Charged and oily side chains sit side by side on the helices of this target, a transcriptional regulator from Actinomycetota with an XRE-family helix-turn-helix domain. A binder has to cover the oily surface while coping with glutamates, aspartate and lysine, which are costly to bury without partners. The binder here was a nanobody, numbered sequentially along its chain. All structures and binding effects came from computation, with nothing measured in the lab.

The target: MVLLRRYIGGVLREYRAERNLTLHEVAKPARVSKGYLSEVERGKKEASSEVLAAVAAALDVPLSQIILDVGFKMAATEGIIPDSVPADLVDRYGSELVEL

The starting nanobody: QVQLVESGGGLVQPGGSLRLSCAASGFNFSSYDMYWVRQAPGKGPEWLSHMDDFFGITKYTDSVKGRFTISRDNAKNTLYLQMNSLKPDDTAVYYCVAIRIIPRLETYWGQGTQVTVSS

Predicted starting complex, target first:
């Protein structure tokens, strides 16, 4: 079983990479150290709700979107096609994606 | 430009084996969940196997569990499907599919490779 913090860390790292931001550029406005953020991204540290909110704000991503993405990634590894698959994903692949 | 190109299909006798390859280019292969999907004549698509991008966890549908193995080589940007103990019911066009949801949903399909299992 993969721990929740590893999924959270992966999602945060993906958003930082997509935004082309350094650890410093996210950590500074989130008021955490670069080292701490690196540990969070690698799933080695638990981030508090307050830290998650601050990092999400620094990434310019709603915290709710981060939670949804985490849920999707977890559900995908728990089954092939989770019941929380976004509607546009279902529309593009039909009912087979939902049934996997 | 994004491309997924399947290869390794062909004609094989029942009980035989094939290894399919899917060469990826034009995107960061390691950022995508990868899937194998097949479509048999007259049937809808069947999603066979999944490998997640974060951890490399693999999942299989019941019809292929124990016979098929998904794997990938990130250095070669290539996904594989090892197919053993092939049956006539495995006859289909096989597609690799790349899916990413961050920051937005992106999906790419290969053109497919034919697998025919027949005496």

The first trial put leucine in place of Phe54 and tyrosine in place of Phe55 in the nanobody's CDR2, and the result was predicted to bind far worse. Phe54 had rested on the target's Gly10, Val11, Glu14 and Lys73, and Phe55 on its Val2, Arg6 and Tyr7. No reliable pose emerged to show which change did the damage.

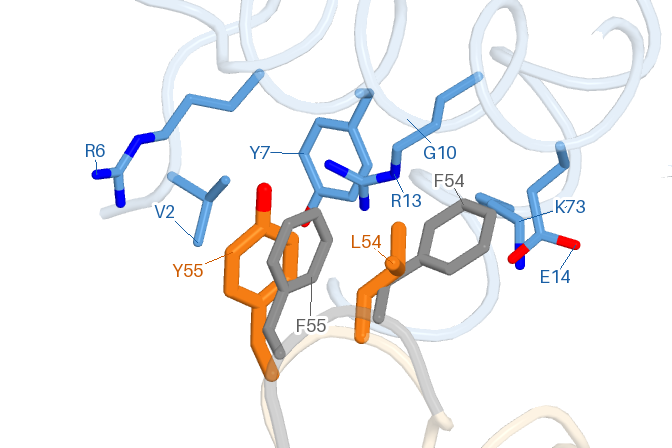
Leucine at 54 and tyrosine at 55 near target Tyr7, Gly10 and Glu14, with old side chains gray, new ones orange and target residues blue. Throughout, dashed lines are the polar contacts of just the one model drawn; the text follows the consensus of the predictions, so the two can differ.

Arginine in place of Ser31, in CDR1, was predicted to bind better. Serine had only grazed the target's Glu14, whereas arginine lay against it and formed a salt bridge. That reach apparently outweighed the nearby positive charge of target Arg13, and this design became the baseline.

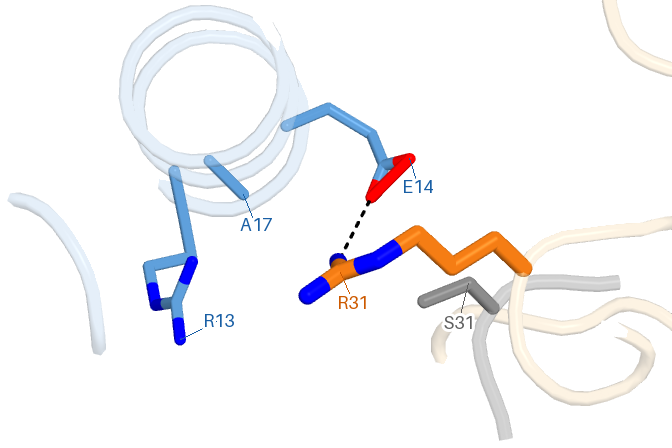
Arginine in place of Ser31, with target Arg13, Glu14 and Ala17.

With phenylalanine in place of Tyr35 in CDR1 and serine in place of Thr107 in CDR3, predicted binding was worse. Tyr35's light touch on target Ala76, Ile80 and Pro82 disappeared and the pose shifted, while neither residue at 107 held a lasting contact. These small differences explained little.

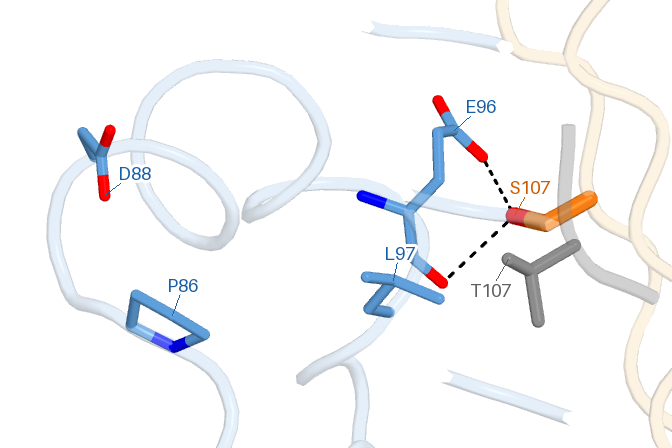
Serine in place of Thr107, with target Pro86, Asp88 and Glu96.

Glycine in place of Arg31 gave a design predicted to bind far worse, with no trustworthy pose. Glycine had no side chain to offer target Glu14, and may also have loosened the loop.

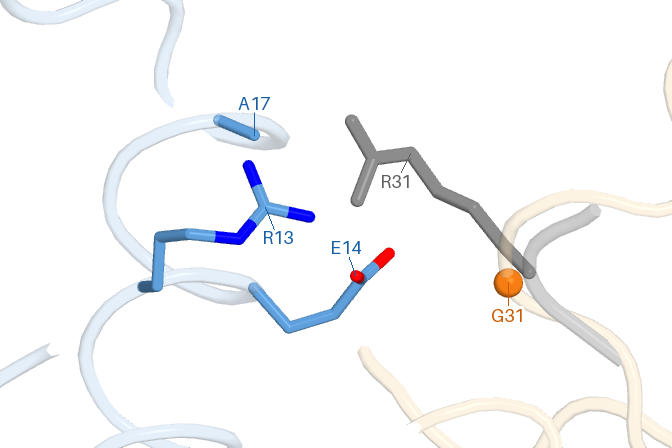
Glycine in place of Arg31, with target Arg13, Glu14 and Ala17.

Next came asparagine in place of Asp53 in CDR2 and glycine in place of Pro103 in CDR3, a pair predicted to bind better. Asp53 had formed a salt bridge with target Lys73 but sat near the like charge of Glu14; neutral asparagine hydrogen-bonded to the lysine without that repulsion. Pro103 had leaned on target Glu18, whereas the glycine backbone hydrogen-bonded to Tyr15 and Asp69 in a shifted pose. Either change could have helped, and both entered the baseline.

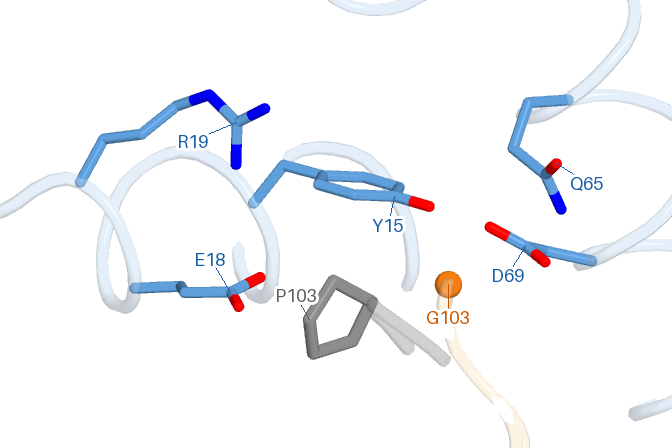
Glycine in place of Pro103, with target Tyr15, Glu18 and Asp69.

Isoleucine in place of Phe54, together with leucine in place of Gly103, was predicted to bind far worse. Leucine kept the backbone hydrogen bonds and added packing on target Tyr15 and Glu18, but isoleucine traded target Val11 for Glu14. The pose moved, and the nanobody's Arg100 lost its salt bridge to Glu14. A branched side chain may have been a poor substitute for the flat ring.

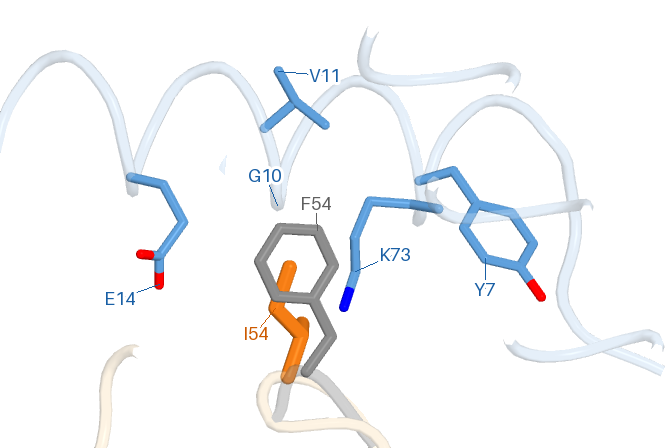
Isoleucine in place of Phe54, with target Gly10, Val11, Glu14 and Lys73.

Glycine in place of Asn53 and proline in place of Gly103 also yielded a design predicted to bind far worse. Position 53 now scarcely reached target Lys73. Proline, which has no backbone NH to donate, returned to Glu18 and gave up the bonds to Tyr15 and Asp69. Both losses plausibly mattered.

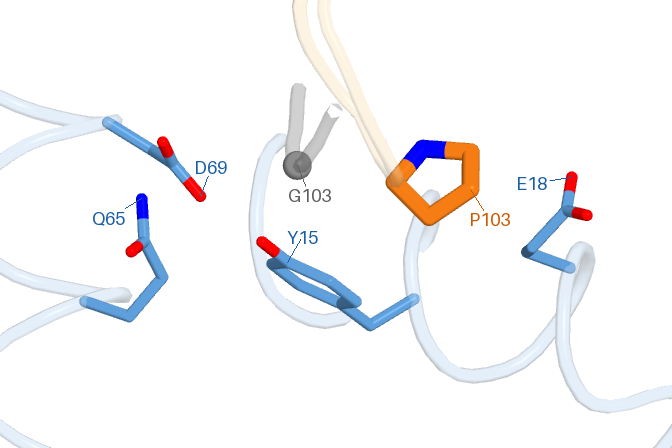
Proline in place of Gly103, with target Tyr15, Glu18 and Asp69.

On its own, isoleucine in place of Asn53 was predicted to bind far worse. The hydrogen bond to target Lys73 vanished, and the shifted pose pulled the nanobody's Leu105 off target Leu89. This suggested that position 53 needed a polar partner for the lysine.

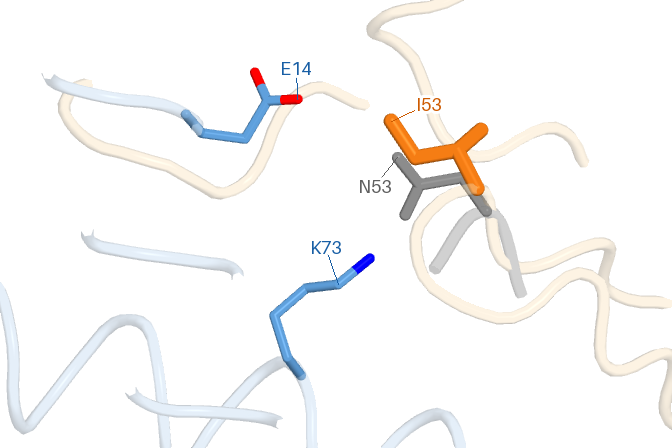
Isoleucine in place of Asn53, with target Glu14 and Lys73.

In CDR3, lysine in place of Ile102 and methionine in place of Thr107 made predicted binding far worse and left the pose uncertain. Ile102 had nestled among target Glu14, Tyr15, Asp69 and Lys73, while Thr107 only brushed Val90. Despite the acids nearby, a long, charged side chain may have fitted badly at 102, though methionine could have contributed.

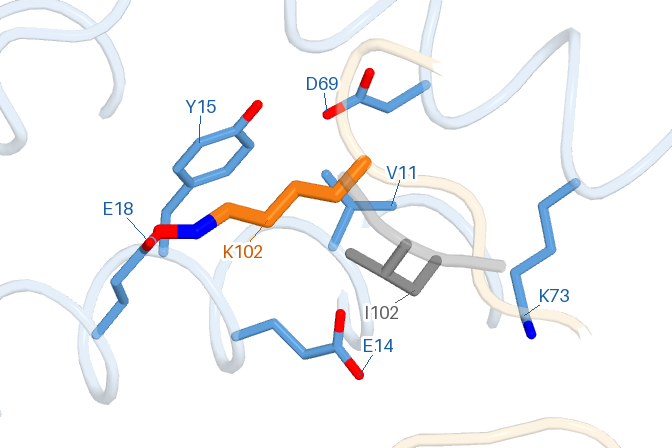
Lysine in place of Ile102, with target Glu14, Tyr15, Asp69 and Lys73.

Tryptophan in place of Phe54 and lysine in place of Arg100 were predicted to bind about as well as the baseline, which was retained. The larger ring covered the same target residues, Gly10, Val11 and Lys73. Arginine had formed salt bridges with target Glu14 and Glu18, and lysine kept the one to Glu18. Both changes seemed tolerated, unless their effects cancelled.

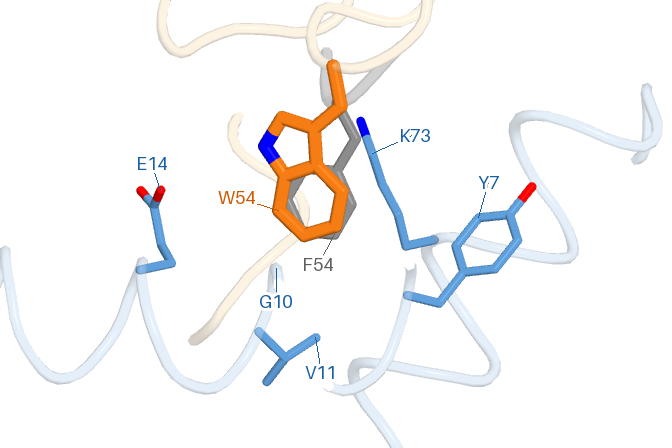
Tryptophan in place of Phe54, with target Gly10, Val11 and Lys73.

A design with phenylalanine in place of Arg31 and proline in place of Arg100 was predicted to bind far worse. Arg31 had by now been resting on target Glu14 and Glu18; phenylalanine did likewise and added Ala17. Proline lost Arg100's salt bridges as the pose shifted. Removing both positive charges beside the glutamates was a likely cause.

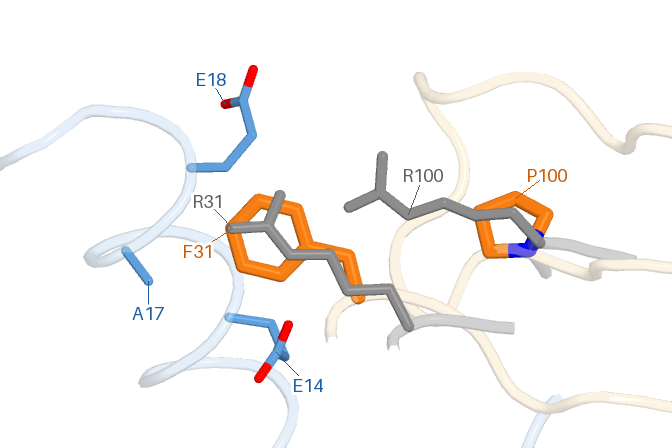
Phenylalanine at 31 and proline at 100, with target Glu14, Ala17 and Glu18.

Isoleucine in place of Arg31, tried alone, was predicted to bind worse. It still touched target Glu14 but no longer reached Glu18. Arginine's length and charge probably suited this acidic patch even without a direct salt bridge.

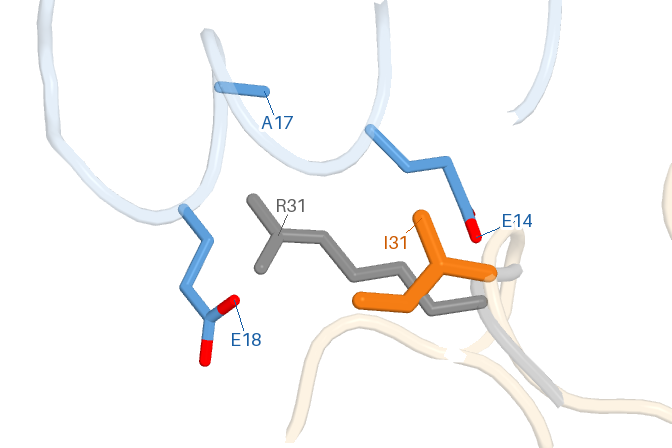
Isoleucine in place of Arg31, with target Glu14, Ala17 and Glu18.

For tryptophan in place of Tyr35 with tyrosine in place of Ile102, the prediction was far worse binding and no dependable pose. Tyr35 had only skimmed target Ala76 and Pro82, while Ile102 sat in the middle of the interface. Either larger ring could have caused crowding.

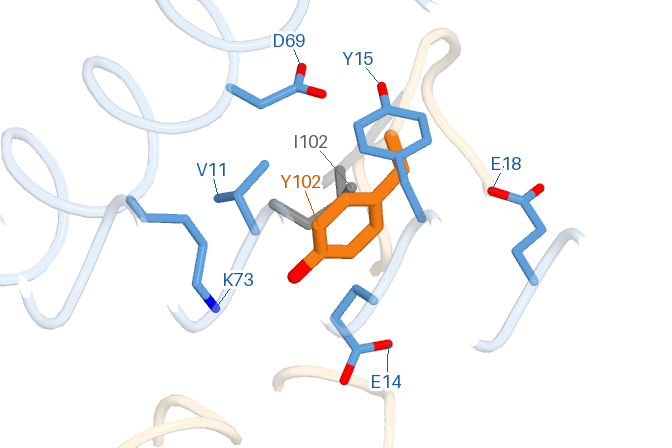
Tyrosine in place of Ile102, with target Glu14, Tyr15, Asp69 and Lys73.

Tyrosine in place of His50 and glutamate in place of Asn53, both in CDR2, were predicted to bind far worse. Tyrosine stayed against target Ala76 but lost histidine's hydrogen bond to its backbone. Glutamate formed a salt bridge with target Lys73, yet the nanobody's Asp52 lost its own, and negative charge returned beside target Glu14. The new bridge apparently could not repay those costs.

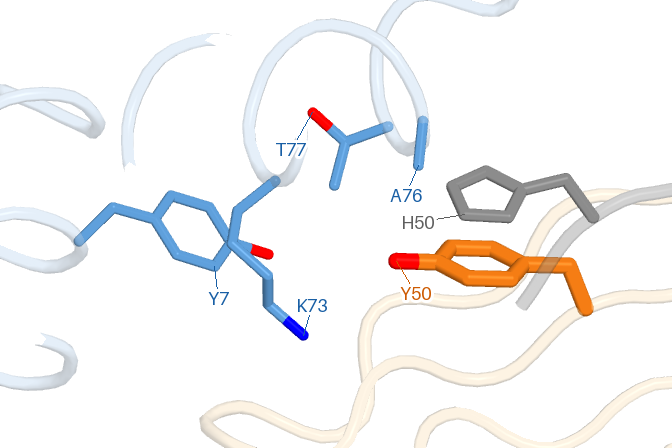
Tyrosine in place of His50, with target Lys73, Ala76 and Thr77.

Lysine in place of Arg100, this time with valine in place of Ile102, was predicted to bind better. Lysine again paired with target Glu18 and let go of Glu14. Valine gave up target Asp69 and gained Val11 while keeping Glu14, Tyr15 and Lys73. As the pose adjusted, the nanobody's Trp109 took over from Leu105 against target Leu89. The smaller side chain may have seated CDR3 more comfortably, but neither change was tested alone. Both joined the baseline.

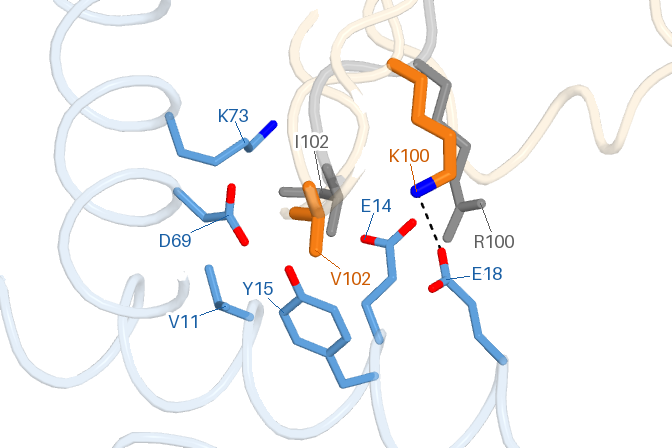
Valine at 102 and lysine at 100, with target Val11, Glu14, Tyr15 and Glu18.

Predicted binding became far worse with tyrosine in place of Asp33 in CDR1 and valine in place of Leu105 in CDR3, and no convincing pose remained. Asp33 had held a salt bridge to target Lys73, whereas Leu105 no longer had a stable contact, making the lost charge the likelier explanation.

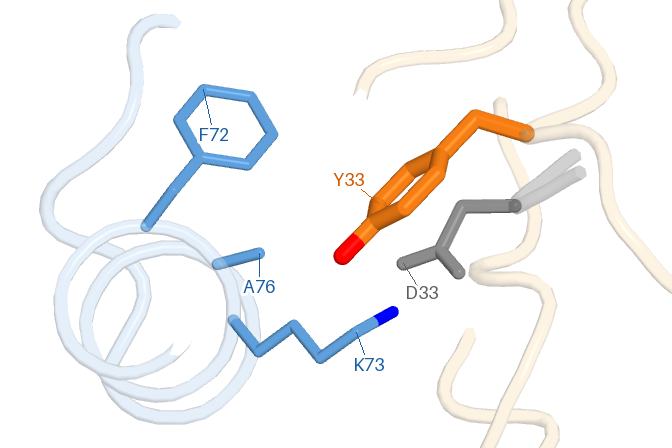
Tyrosine in place of Asp33, with target Phe72, Lys73 and Ala76.

Serine in place of Ile101, in CDR3, was predicted to bind far worse. Isoleucine had covered target Phe72 and Lys73, but the small, polar serine reached only the lysine. Although Arg31 gained contacts in the shifted pose, they did not seem to make up for uncovering the aromatic ring.

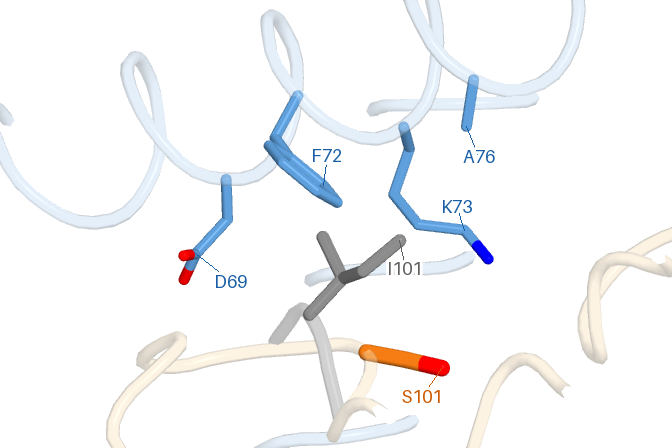
Serine in place of Ile101, with target Phe72 and Lys73.

Isoleucine in place of Phe55 produced a design predicted to bind far worse. It kept target Val2 and Arg6 but lost Tyr7, suggesting that contact between the aromatic rings was valuable.

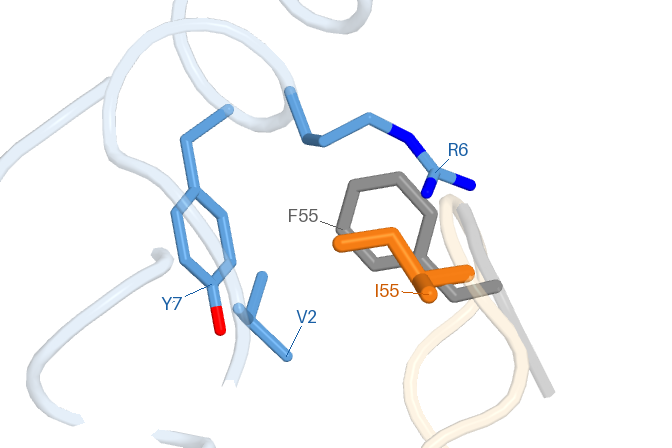
Isoleucine in place of Phe55, with target Val2, Arg6 and Tyr7.

The best design overall carried Arg31, Asn53, Lys100, Val102 and Gly103. It was predicted to bind far better than the start, with a confidently modelled interface.

Its sequence: QVQLVESGGGLVQPGGSLRLSCAASGFNFSRYDMYWVRQAPGKGPEWLSHMDNFFGITKYTDSVKGRFTISRDNAKNTLYLQMNSLKPDDTAVYYCVAIKIVGRLETYWGQGTQVTVSS

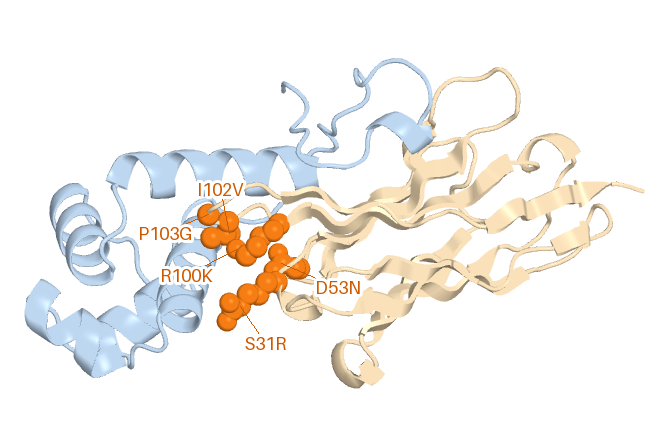
The final complex, with the target pale blue, the nanobody pale orange and the side chains that differ from the start as orange spheres.

Against this target, the predictions favored matching each charged patch locally. The target's Glu14 and Glu18 suited long, positive side chains: arginine at binder position 31, and lysine or arginine at 100. Its Lys73 was met by the binder's Asp33 and Asp52, with neutral, polar asparagine at 53. Around these, the favored binder had aromatic rings at 54 and 55 over target Gly10, Val11 and Tyr7, isoleucine at 101 over Phe72, and a compact hydrophobic residue at 102. His50 bonded to the backbone of target Ala76, and the backbone of Gly103 to Tyr15 and Asp69.

The clearest things to avoid, from single changes, were glycine or isoleucine at 31, isoleucine at 53 or 55, and serine at 101. Paired changes argued more tentatively against an acid at 53, an aliphatic residue at 54, a bulky or charged one at 102, proline at 100 or 103, and giving up Asp33 or His50.